# Designing a minibinder for a Cycloclasticus sulfurtransferase

The target is a sulfurtransferase from an unclassified Cycloclasticus, possibly just one domain of it.

Target sequence: MNGRLTEWIKLDYKTDSGIQEVKKSKLIPRLSEEKLARMLSVFAAIKDEQKILVDIRAEQEYIGKESQIEVYGHIPSAINIPWTKNLTAGFKKFRPANELKTLYADLDPAKEITVYCNRGTEIGVSYVVLRTLRSKVRSYDGSWFEWSLNKELPIVNESK

Starting binder sequence: MKFDAFERFMLKSAISVLRRYAENQSGTLQYIIDNADEVLEVAKSSELSEEVRKAMDRFLDAFENYPRDGELFRLIAEEFERLLR

Predicted structure:
């Protein structure tokens, strides 16, 4: 049903010829409704047994002892696998494939993973590794900064 | 108070989509439609109170059956805002 809505509306608006011109003519920053829909999807993942949230920040940020953002803690249900664990000592190279498989071995390969960091800028290493190991990988670009600014969204702070 | 934080956030997301769609009836709406689909996908896969499920059914019906009625989308957004009060 839901994917059909997009096809239905696109067909209808193609006969009016208006839709495609706006996308070609503007650089459009991420809109507030896009942010809300994405936060809603992440919120839904907290209780969805077919989905895993992965916090790729340092352990001290995950457990709420440190924060680059004024708010301490992490998104409920998220597990912590710091992005640096994908790399060798000194963070110069990816670990070998067998070590990467072991790092993520406890995560059911059928489940969808969503990764997040502090501001969305450090997602790339973890995302690339996870995409080589499985097909269902998303990023939450708003990350901890966006999530923690919205007082209606739940957080966990194990340190308090 | 009547709805938990998840349902309240779903309604707020739907309101934002409804109001933006009403404003953009003559323009390119692909990103708004994509957001509507994401809200609907979450609603389909979630356990919802009867009142929120009915709200999401109305949200879907507007897009499926009355996509060019911008005033309807504004009215539905107002209905959802009242639910949140």
């Amino acid at each position: 049903m839901n994917g059909r809505l997009t096809e239905w509306i696109k067909l209808d608006y193609k006969t009016d010829s208006g839709i495609q011109e706006v996308k070609k003519s503007k650089l459009i920053p991420r809109l507030s409704e896009e942010k809300l829909a994405r936060m809603l999807s992440v919120f839904a993942a907290i209780k969805d047994e077919q989905k895993i949230l992965v916090d790729i920040r340092a352990e001290q940020e995950y457990i709420g002892k440190e924060s680059q953002i004024e708010v301490y803690g992490h998104i409920p249900s998220a597990i912590n696998i710091p992005w640096t664990k994908n790399l060798t000592a000194g963070f110069k190279k990816f670990r070998p494939a067998n070590e990467l498989k072991t790092l993520y071995a406890d995560l059911d390969p059928a489940k969808e993973i969503t990764v997040y960091c502090n501001r969305g800028t450090e997602i790339g290493v973890s995302y690339v590794v996870l995409r080589t190991l499985r097909s269902k990988v998303r990023s939450y670009d708003g990350s901890w900064f966006e999530w923690s600014l919205n007082k209606e969204l739940p957080i966990v702070n194990e340190s308090k | 108070m009547k709805f938990d934080a998840f349902e309240r956030f779903m309604l707020k997301s739907a309101i934002s989509v409804l109001r933006r769609y009403a404003e953009n009836q003559s323009g390119t709406l692909q990103y708004i439609i994509d957001n509507a689909d994401e809200v609907l996908e979450v609603a389909k896969s979630s356990e919802l109170s009867e009142e929120v499920r009915k709200a999401m059914d109305r949200f879907l019906d507007a897009f499926e059956n009355y996509p060019r009625d911008g005033e309807l989308f504004r009215l539905i957004a107002e209905e959802f805002e009242r639910l949140l009060r």

All structures and effects here come from comparing computed predictions, not from measurements.

## Trial 1: F to Y at position 9, I to V at position 33

Q: Binder F9, in helix 1, rests against target L36, M39, L40, F43 and L153, while I33, in helix 2, touches target T6 and I9. What do these mutations do to the predicted interaction?

A: They loosen it greatly, leaving no reliable placement for the binder. A hydroxyl may be unwelcome in that greasy patch, but the shortened side chain at 33 could also be responsible.

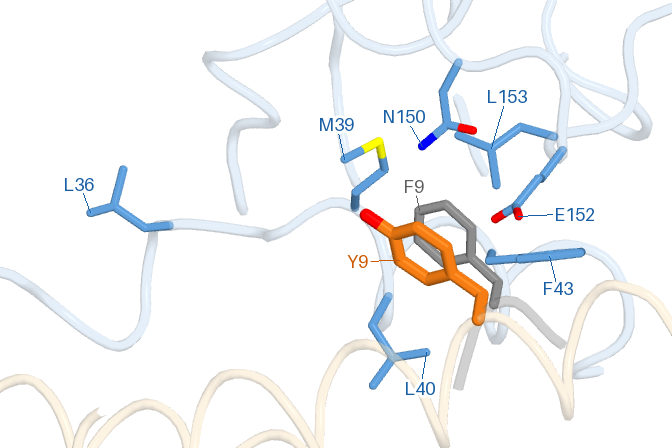
F to Y at position 9 near target L36, M39, L40, F43 and L153, with the old side chain gray, the new one orange and target residues blue. The close-ups each come from a single predicted structure, whose polar contacts are dashed; the text follows the consensus of the predictions, so the two can differ.

## Trial 2: Y to M at position 21

Q: Binder Y21, in helix 1, only grazes target I9 and Y13. Methionine here would impair predicted recognition. True?

A: True, and severely. The complex becomes uncertain, which such faint contacts do not explain.

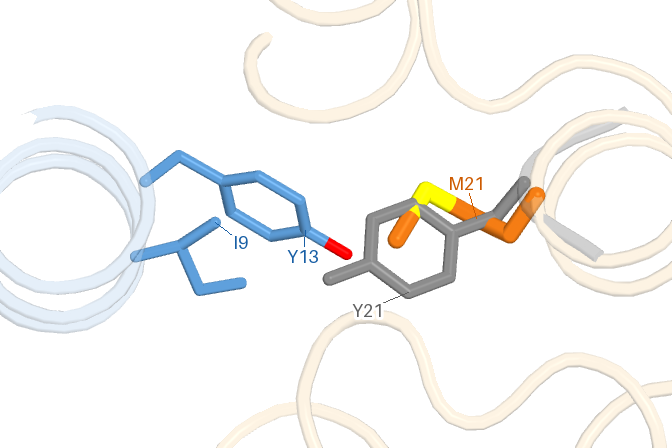
Y to M at position 21, overlaid on the baseline pose near target I9 and Y13.

## Trial 3: R to F at position 68

Q: Binder R68, in a loop, forms salt bridges with target D12 and D16. Does phenylalanine make the modelled binder less effective?

A: Yes, far less, and no dependable pose emerges. An uncharged ring cannot pair with aspartates, which may account for the loss.

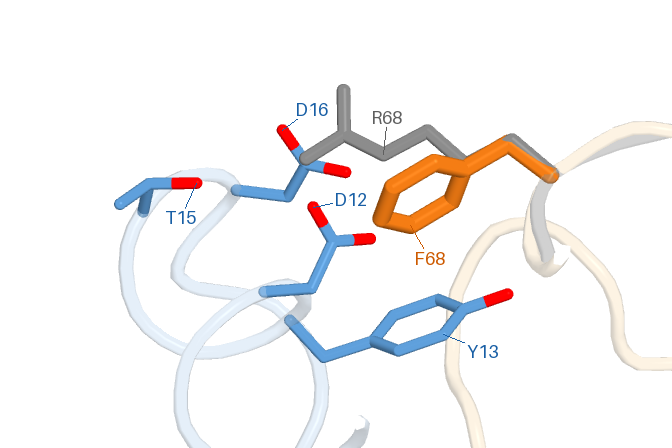
R to F at position 68, overlaid on the baseline pose near target D12 and D16.

## Trial 4: L to F at position 40, V to F at position 42

Q: In binder helix 2, L40 touches target L5, and V42 sits against target L40, S41 and A44. With two phenylalanines, does predicted binding go down?

A: Yes, steeply, and the docking is unresolved. Either ring might be too large, particularly where valine fits close against the target helix.

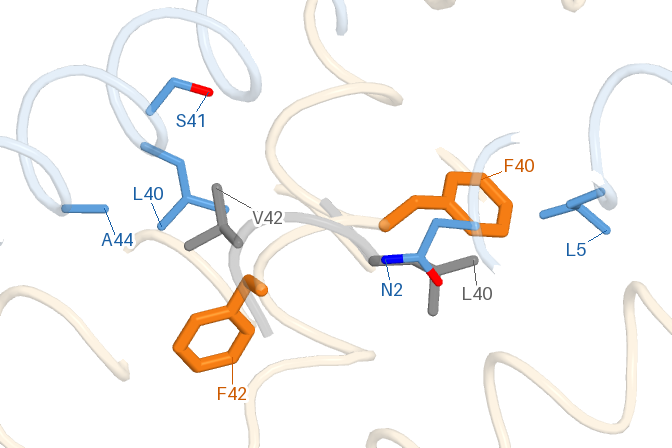
L to F at position 40 and V to F at position 42, overlaid on the baseline pose near target L5, L40, S41 and A44.

## Trial 5: Q to L at position 25

Q: Binder Q25, in a loop, hydrogen-bonds to target Y13. What does leucine do to the predicted interaction?

A: It weakens it drastically, with no trustworthy pose. Leucine's side chain cannot make that hydrogen bond, a plausible cause.

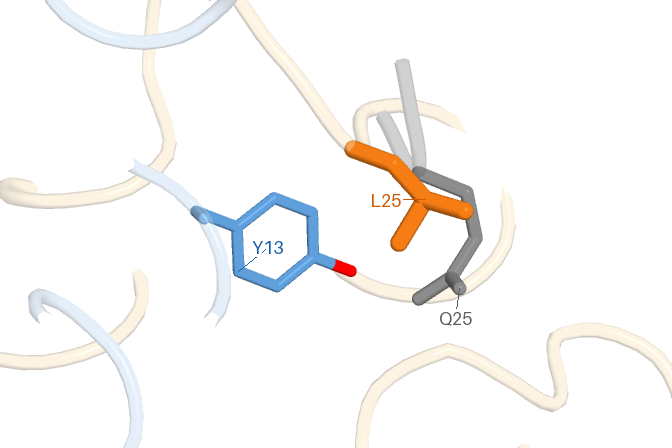
Q to L at position 25, overlaid on the baseline pose beside target Y13.

## Trial 6: Q to M at position 25, E to W at position 64

Q: Binder Q25 bonds to target Y13, and E64, in helix 3, uses its backbone to hydrogen-bond to target W8. This pair of mutations would impair predicted recognition. True?

A: True, badly, and the binder's position is again uncertain. Both nonpolar replacements for Q25 fit the idea that its amide helps this baseline, although the bulky tryptophan may contribute.

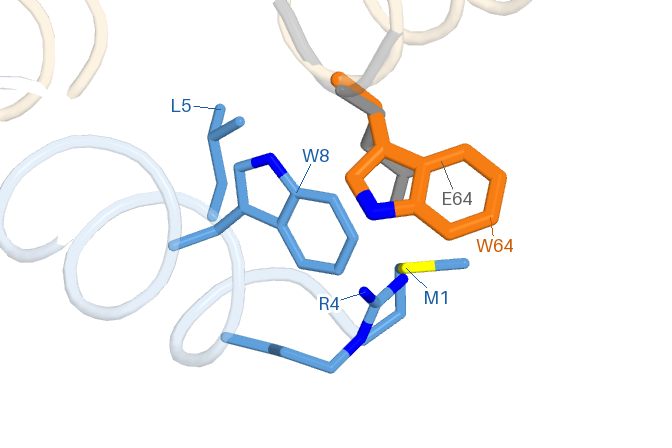
E to W at position 64, overlaid on the baseline pose near target R4, L5 and W8.

## Trial 7: T to M at position 28, F to I at position 63

Q: Binder loop residue T28 brushes target E21, V22 and K23, while F63, in helix 3, leans on target L5 and I9. Do the mutations make the modelled binder less effective?

A: Yes, much less. No convincing complex forms, and this trial alone cannot separate the two mutations.

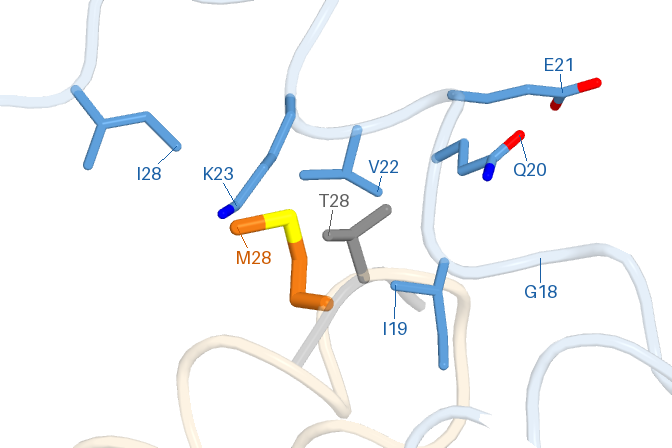
T to M at position 28, overlaid on the baseline pose near target E21, V22 and K23.

## Trial 8: F to I at position 63

Q: Now only binder F63 changes, giving up the ring that touches target L5 and I9. Does predicted binding go down?

A: No, it rises greatly, and this becomes the baseline. The binder shifts, and I63 has no stable target contact. Binder I33 also loses its packing on target T6, D37 its packing on L5, and R68 its salt bridge to D16.

Lost contacts do not explain a gain, but perhaps the smaller side chain lets the binder settle better elsewhere. The comparison also points to M28 as the liability in trial 7.

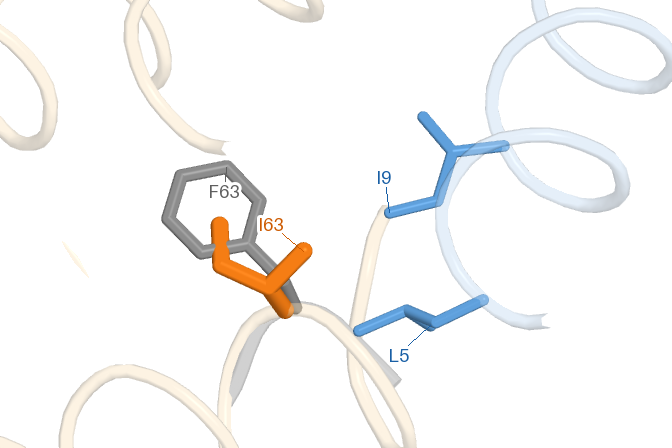
F to I at position 63, with target L5 and I9.

## Trial 9: L to F at position 60

Q: Binder L60, in helix 3, has no lasting contact with the target. What does phenylalanine do to the predicted interaction?

A: It loosens it considerably. F60 makes no lasting contact either, yet the pose moves. The ring may disturb the binder's own packing.

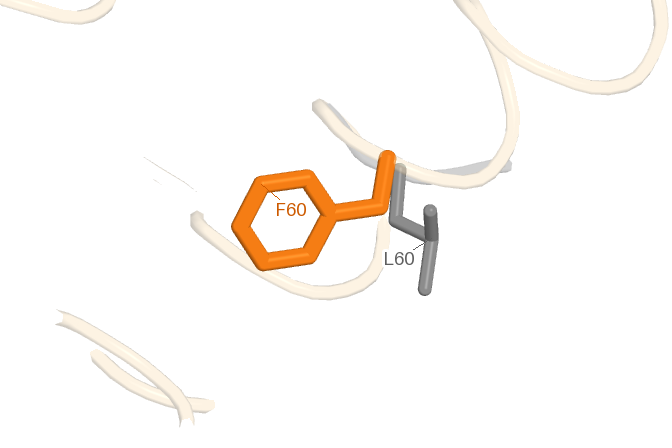
L to F at position 60, with the baseline binder overlaid on the variant's pose and no target residue close enough to draw.

## Trial 10: E to F at position 38, V to Y at position 39

Q: In binder helix 2, E38 touches target A37, hydrogen-bonds to S41 and forms a salt bridge with R138. Binder V39 nestles against target A37 and L40. Two aromatics would impair predicted recognition. True?

A: True, heavily, with no credible pose remaining. Phenylalanine cannot reproduce glutamate's polar bonds, and tyrosine may overfill valine's space. Either could be enough.

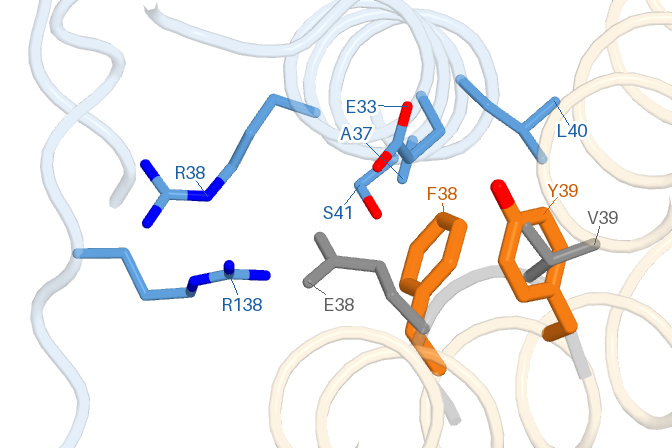
E to F at position 38 and V to Y at position 39, overlaid on the baseline pose near target A37, L40, S41 and R138.

## Trial 11: S to A at position 13, T to E at position 28

Q: Binder S13, in helix 1, touches target L36 and hydrogen-bonds to its backbone. Loop residue T28 now has no steady target contact. Do these mutations make the modelled binder less effective?

A: No, more effective, and both enter the baseline. In a shifted pose, A13 still touches L36 without the hydrogen bond, while E28 makes no consistent contact. Alanine favors helices and suits a leucine neighbor, but the gain could come from either mutation.

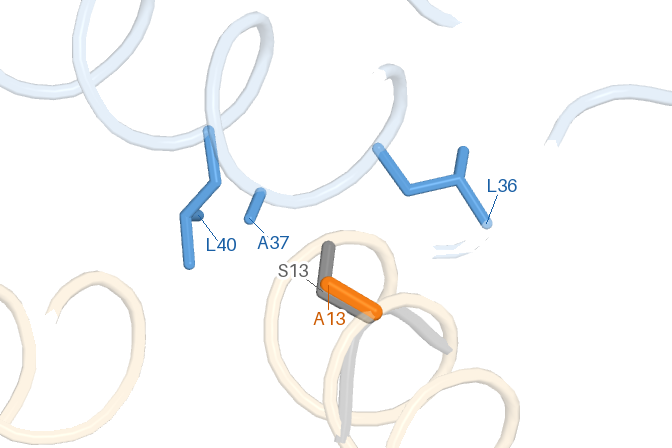
S to A at position 13 near target L36, A37 and L40, with the preceding baseline overlaid on the variant's pose.

## Trial 12: S to W at position 16, E to I at position 71

Q: Binder S16, in helix 1, touches target E33 and hydrogen-bonds to its backbone. E71, in helix 4, has no regular target partner. After these mutations, does predicted binding go down?

A: Yes, sharply. W16 lies against target E33 and L36 without the hydrogen bond, and I71 gains no partner. As the pose shifts, binder Y31 bonds to the backbone of target E34, and binder N35 loses its packing on E34. Tryptophan may force a poorer fit, though losing the charge at 71 could matter too.

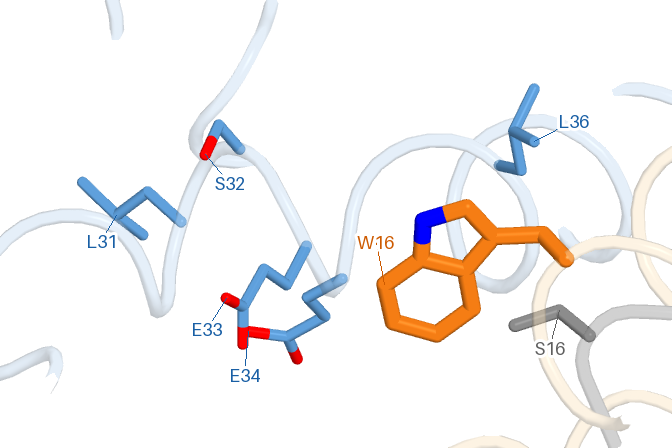
S to W at position 16, with target E33, E34 and L36.

## Trial 13: F to Y at position 6, K to R at position 12

Q: In binder helix 1, F6 covers target L40, F43 and A44, while K12 lies along target E152 and forms a salt bridge with it. What do these conservative mutations do to the predicted interaction?

A: They weaken it greatly, and the binder moves. Y6 keeps F43 and A44 but loses L40, while R12 keeps the salt bridge but loses the packing. The hydroxyl may suit this nonpolar patch poorly, though neither mutation is tested alone.

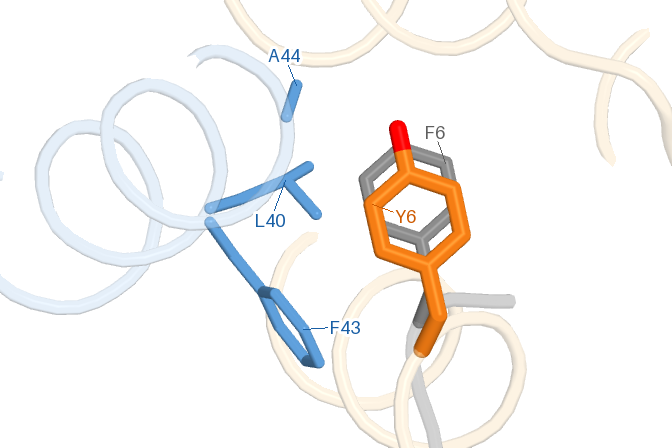
F to Y at position 6, with target L40, F43 and A44.

## Trial 14: A to Y at position 5

Q: Binder A5, in helix 1, just skims target F43 and E152. Tyrosine would impair predicted recognition. True?

A: True, by a wide margin. Y5 only skims the same residues, and the pose changes. The ring adds no real packing, and its bulk may keep helix 1 from seating closely.

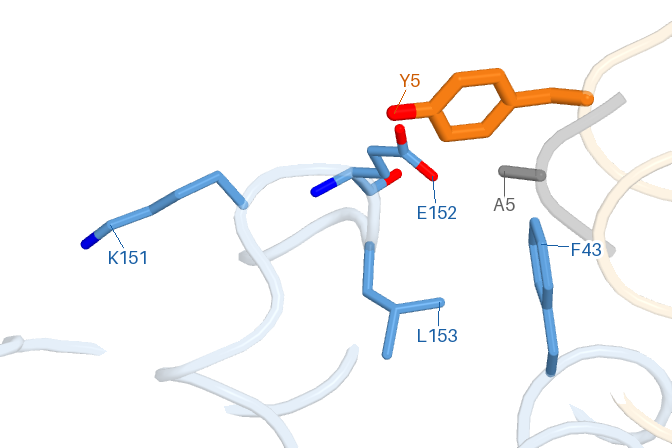
A to Y at position 5, with target F43, K151, E152 and L153.

## Trial 15: F to L at position 9, N to D at position 35

Q: Binder F9 spans target L36, M39, L40, F43 and L153, and N35, in helix 2, touches target E33 and E34. Do these mutations make the modelled binder less effective?

A: No, more effective, and both join the baseline. L9 keeps M39, L40 and F43, while D35 touches A37. In the shifted pose, binder A5 presses on target F43 and E152, and binder R8 gains a salt bridge to E152. Binder K12 loses its packing on E152, S16 its packing on E33, and R20 its salt bridge to E33.

Leucine, smaller but still nonpolar, may let helix 1 sit closer, and aspartate may be repelled by the two target glutamates. Their separate contributions are unknown.

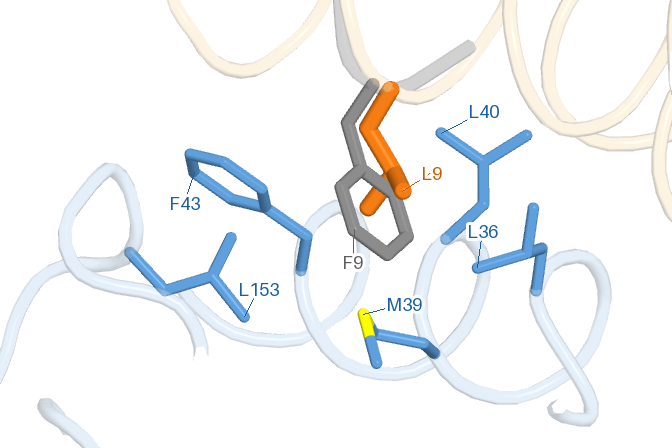
F to L at position 9 near target L36, M39, L40, F43 and L153, with the preceding baseline overlaid on the variant's pose.

## Trial 16: K to R at position 12, E to Y at position 38

Q: Binder K12 pairs with target E152. Binder E38 packs against target A37, R38 and S41, hydrogen-bonds to S41, and forms salt bridges with R38 and R138. After these mutations, does predicted binding go down?

A: Yes, it goes down. R12 trades its salt bridge for contact with target L36, and Y38 keeps the packing but none of the polar bonds. Binder V39 also loses target A37. New contacts form between binder L9 and target L36, S16 and E33, and E41 and R138, but apparently do not compensate. The lost charge pairs are a likely cause, though the blame cannot be divided.

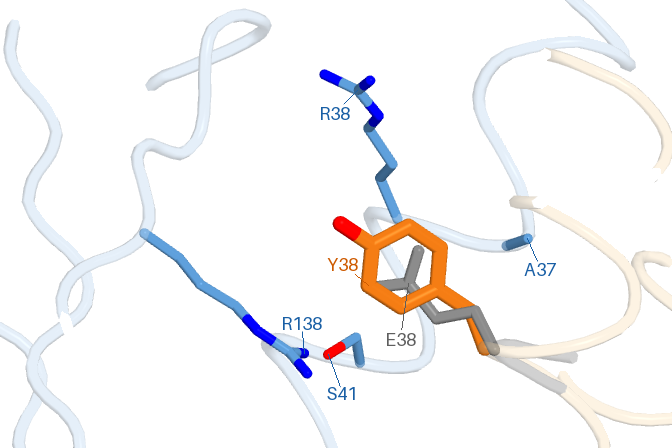
E to Y at position 38 near target A37, R38, S41 and R138, with the baseline binder overlaid on the variant's pose.

## What the target wants from a binder

The best design comes from trial 15 and carries F to L at position 9, S to A at 13, T to E at 28, N to D at 35 and F to I at 63. Its interface is confidently modelled, and its predicted binding is far better than the start's.

Final binder sequence: MKFDAFERLMLKAAISVLRRYAENQSGELQYIIDDADEVLEVAKSSELSEEVRKAMDRFLDAIENYPRDGELFRLIAEEFERLLR

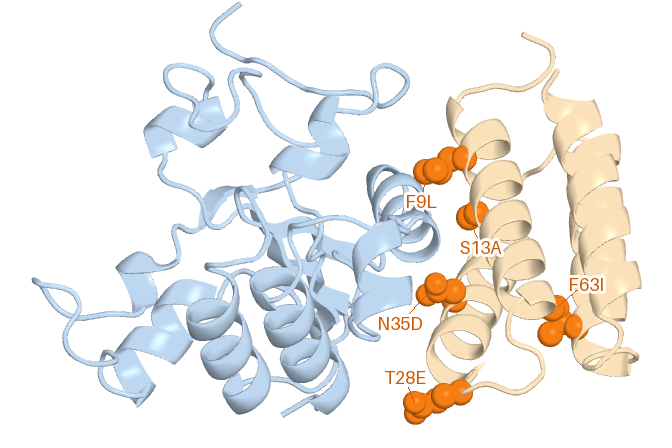
The final complex, with the target pale blue, the binder pale orange and side chains that differ from the start as orange spheres.

The predictions favor binder helices 1 and 2 lying against the target helix from L36 to A44. Nonpolar F6, L9, M10, V39 and V42 surround target L40, with compact A5 and A13 beside F43 and L36, and D35 against A37. Complementary charges flank this patch: binder R8 and K12 pair with target E152, while binder E38 pairs with target R38 and R138 and hydrogen-bonds to S41. The starting contacts near the target's N terminus appear dispensable once position 63 is isoleucine, the only mutation that helps when tested alone.

The predictions disfavor added aromatic bulk, clearly at binder positions 5 and 60, and possibly at 16, 39 and 42. Tyrosine at 6 or 9, arginine at 12 and aromatics at 38 also fare poorly, although each is seen only alongside another mutation. Overall, they favor closely fitting nonpolar side chains over target L40, with the surrounding charge pairs intact.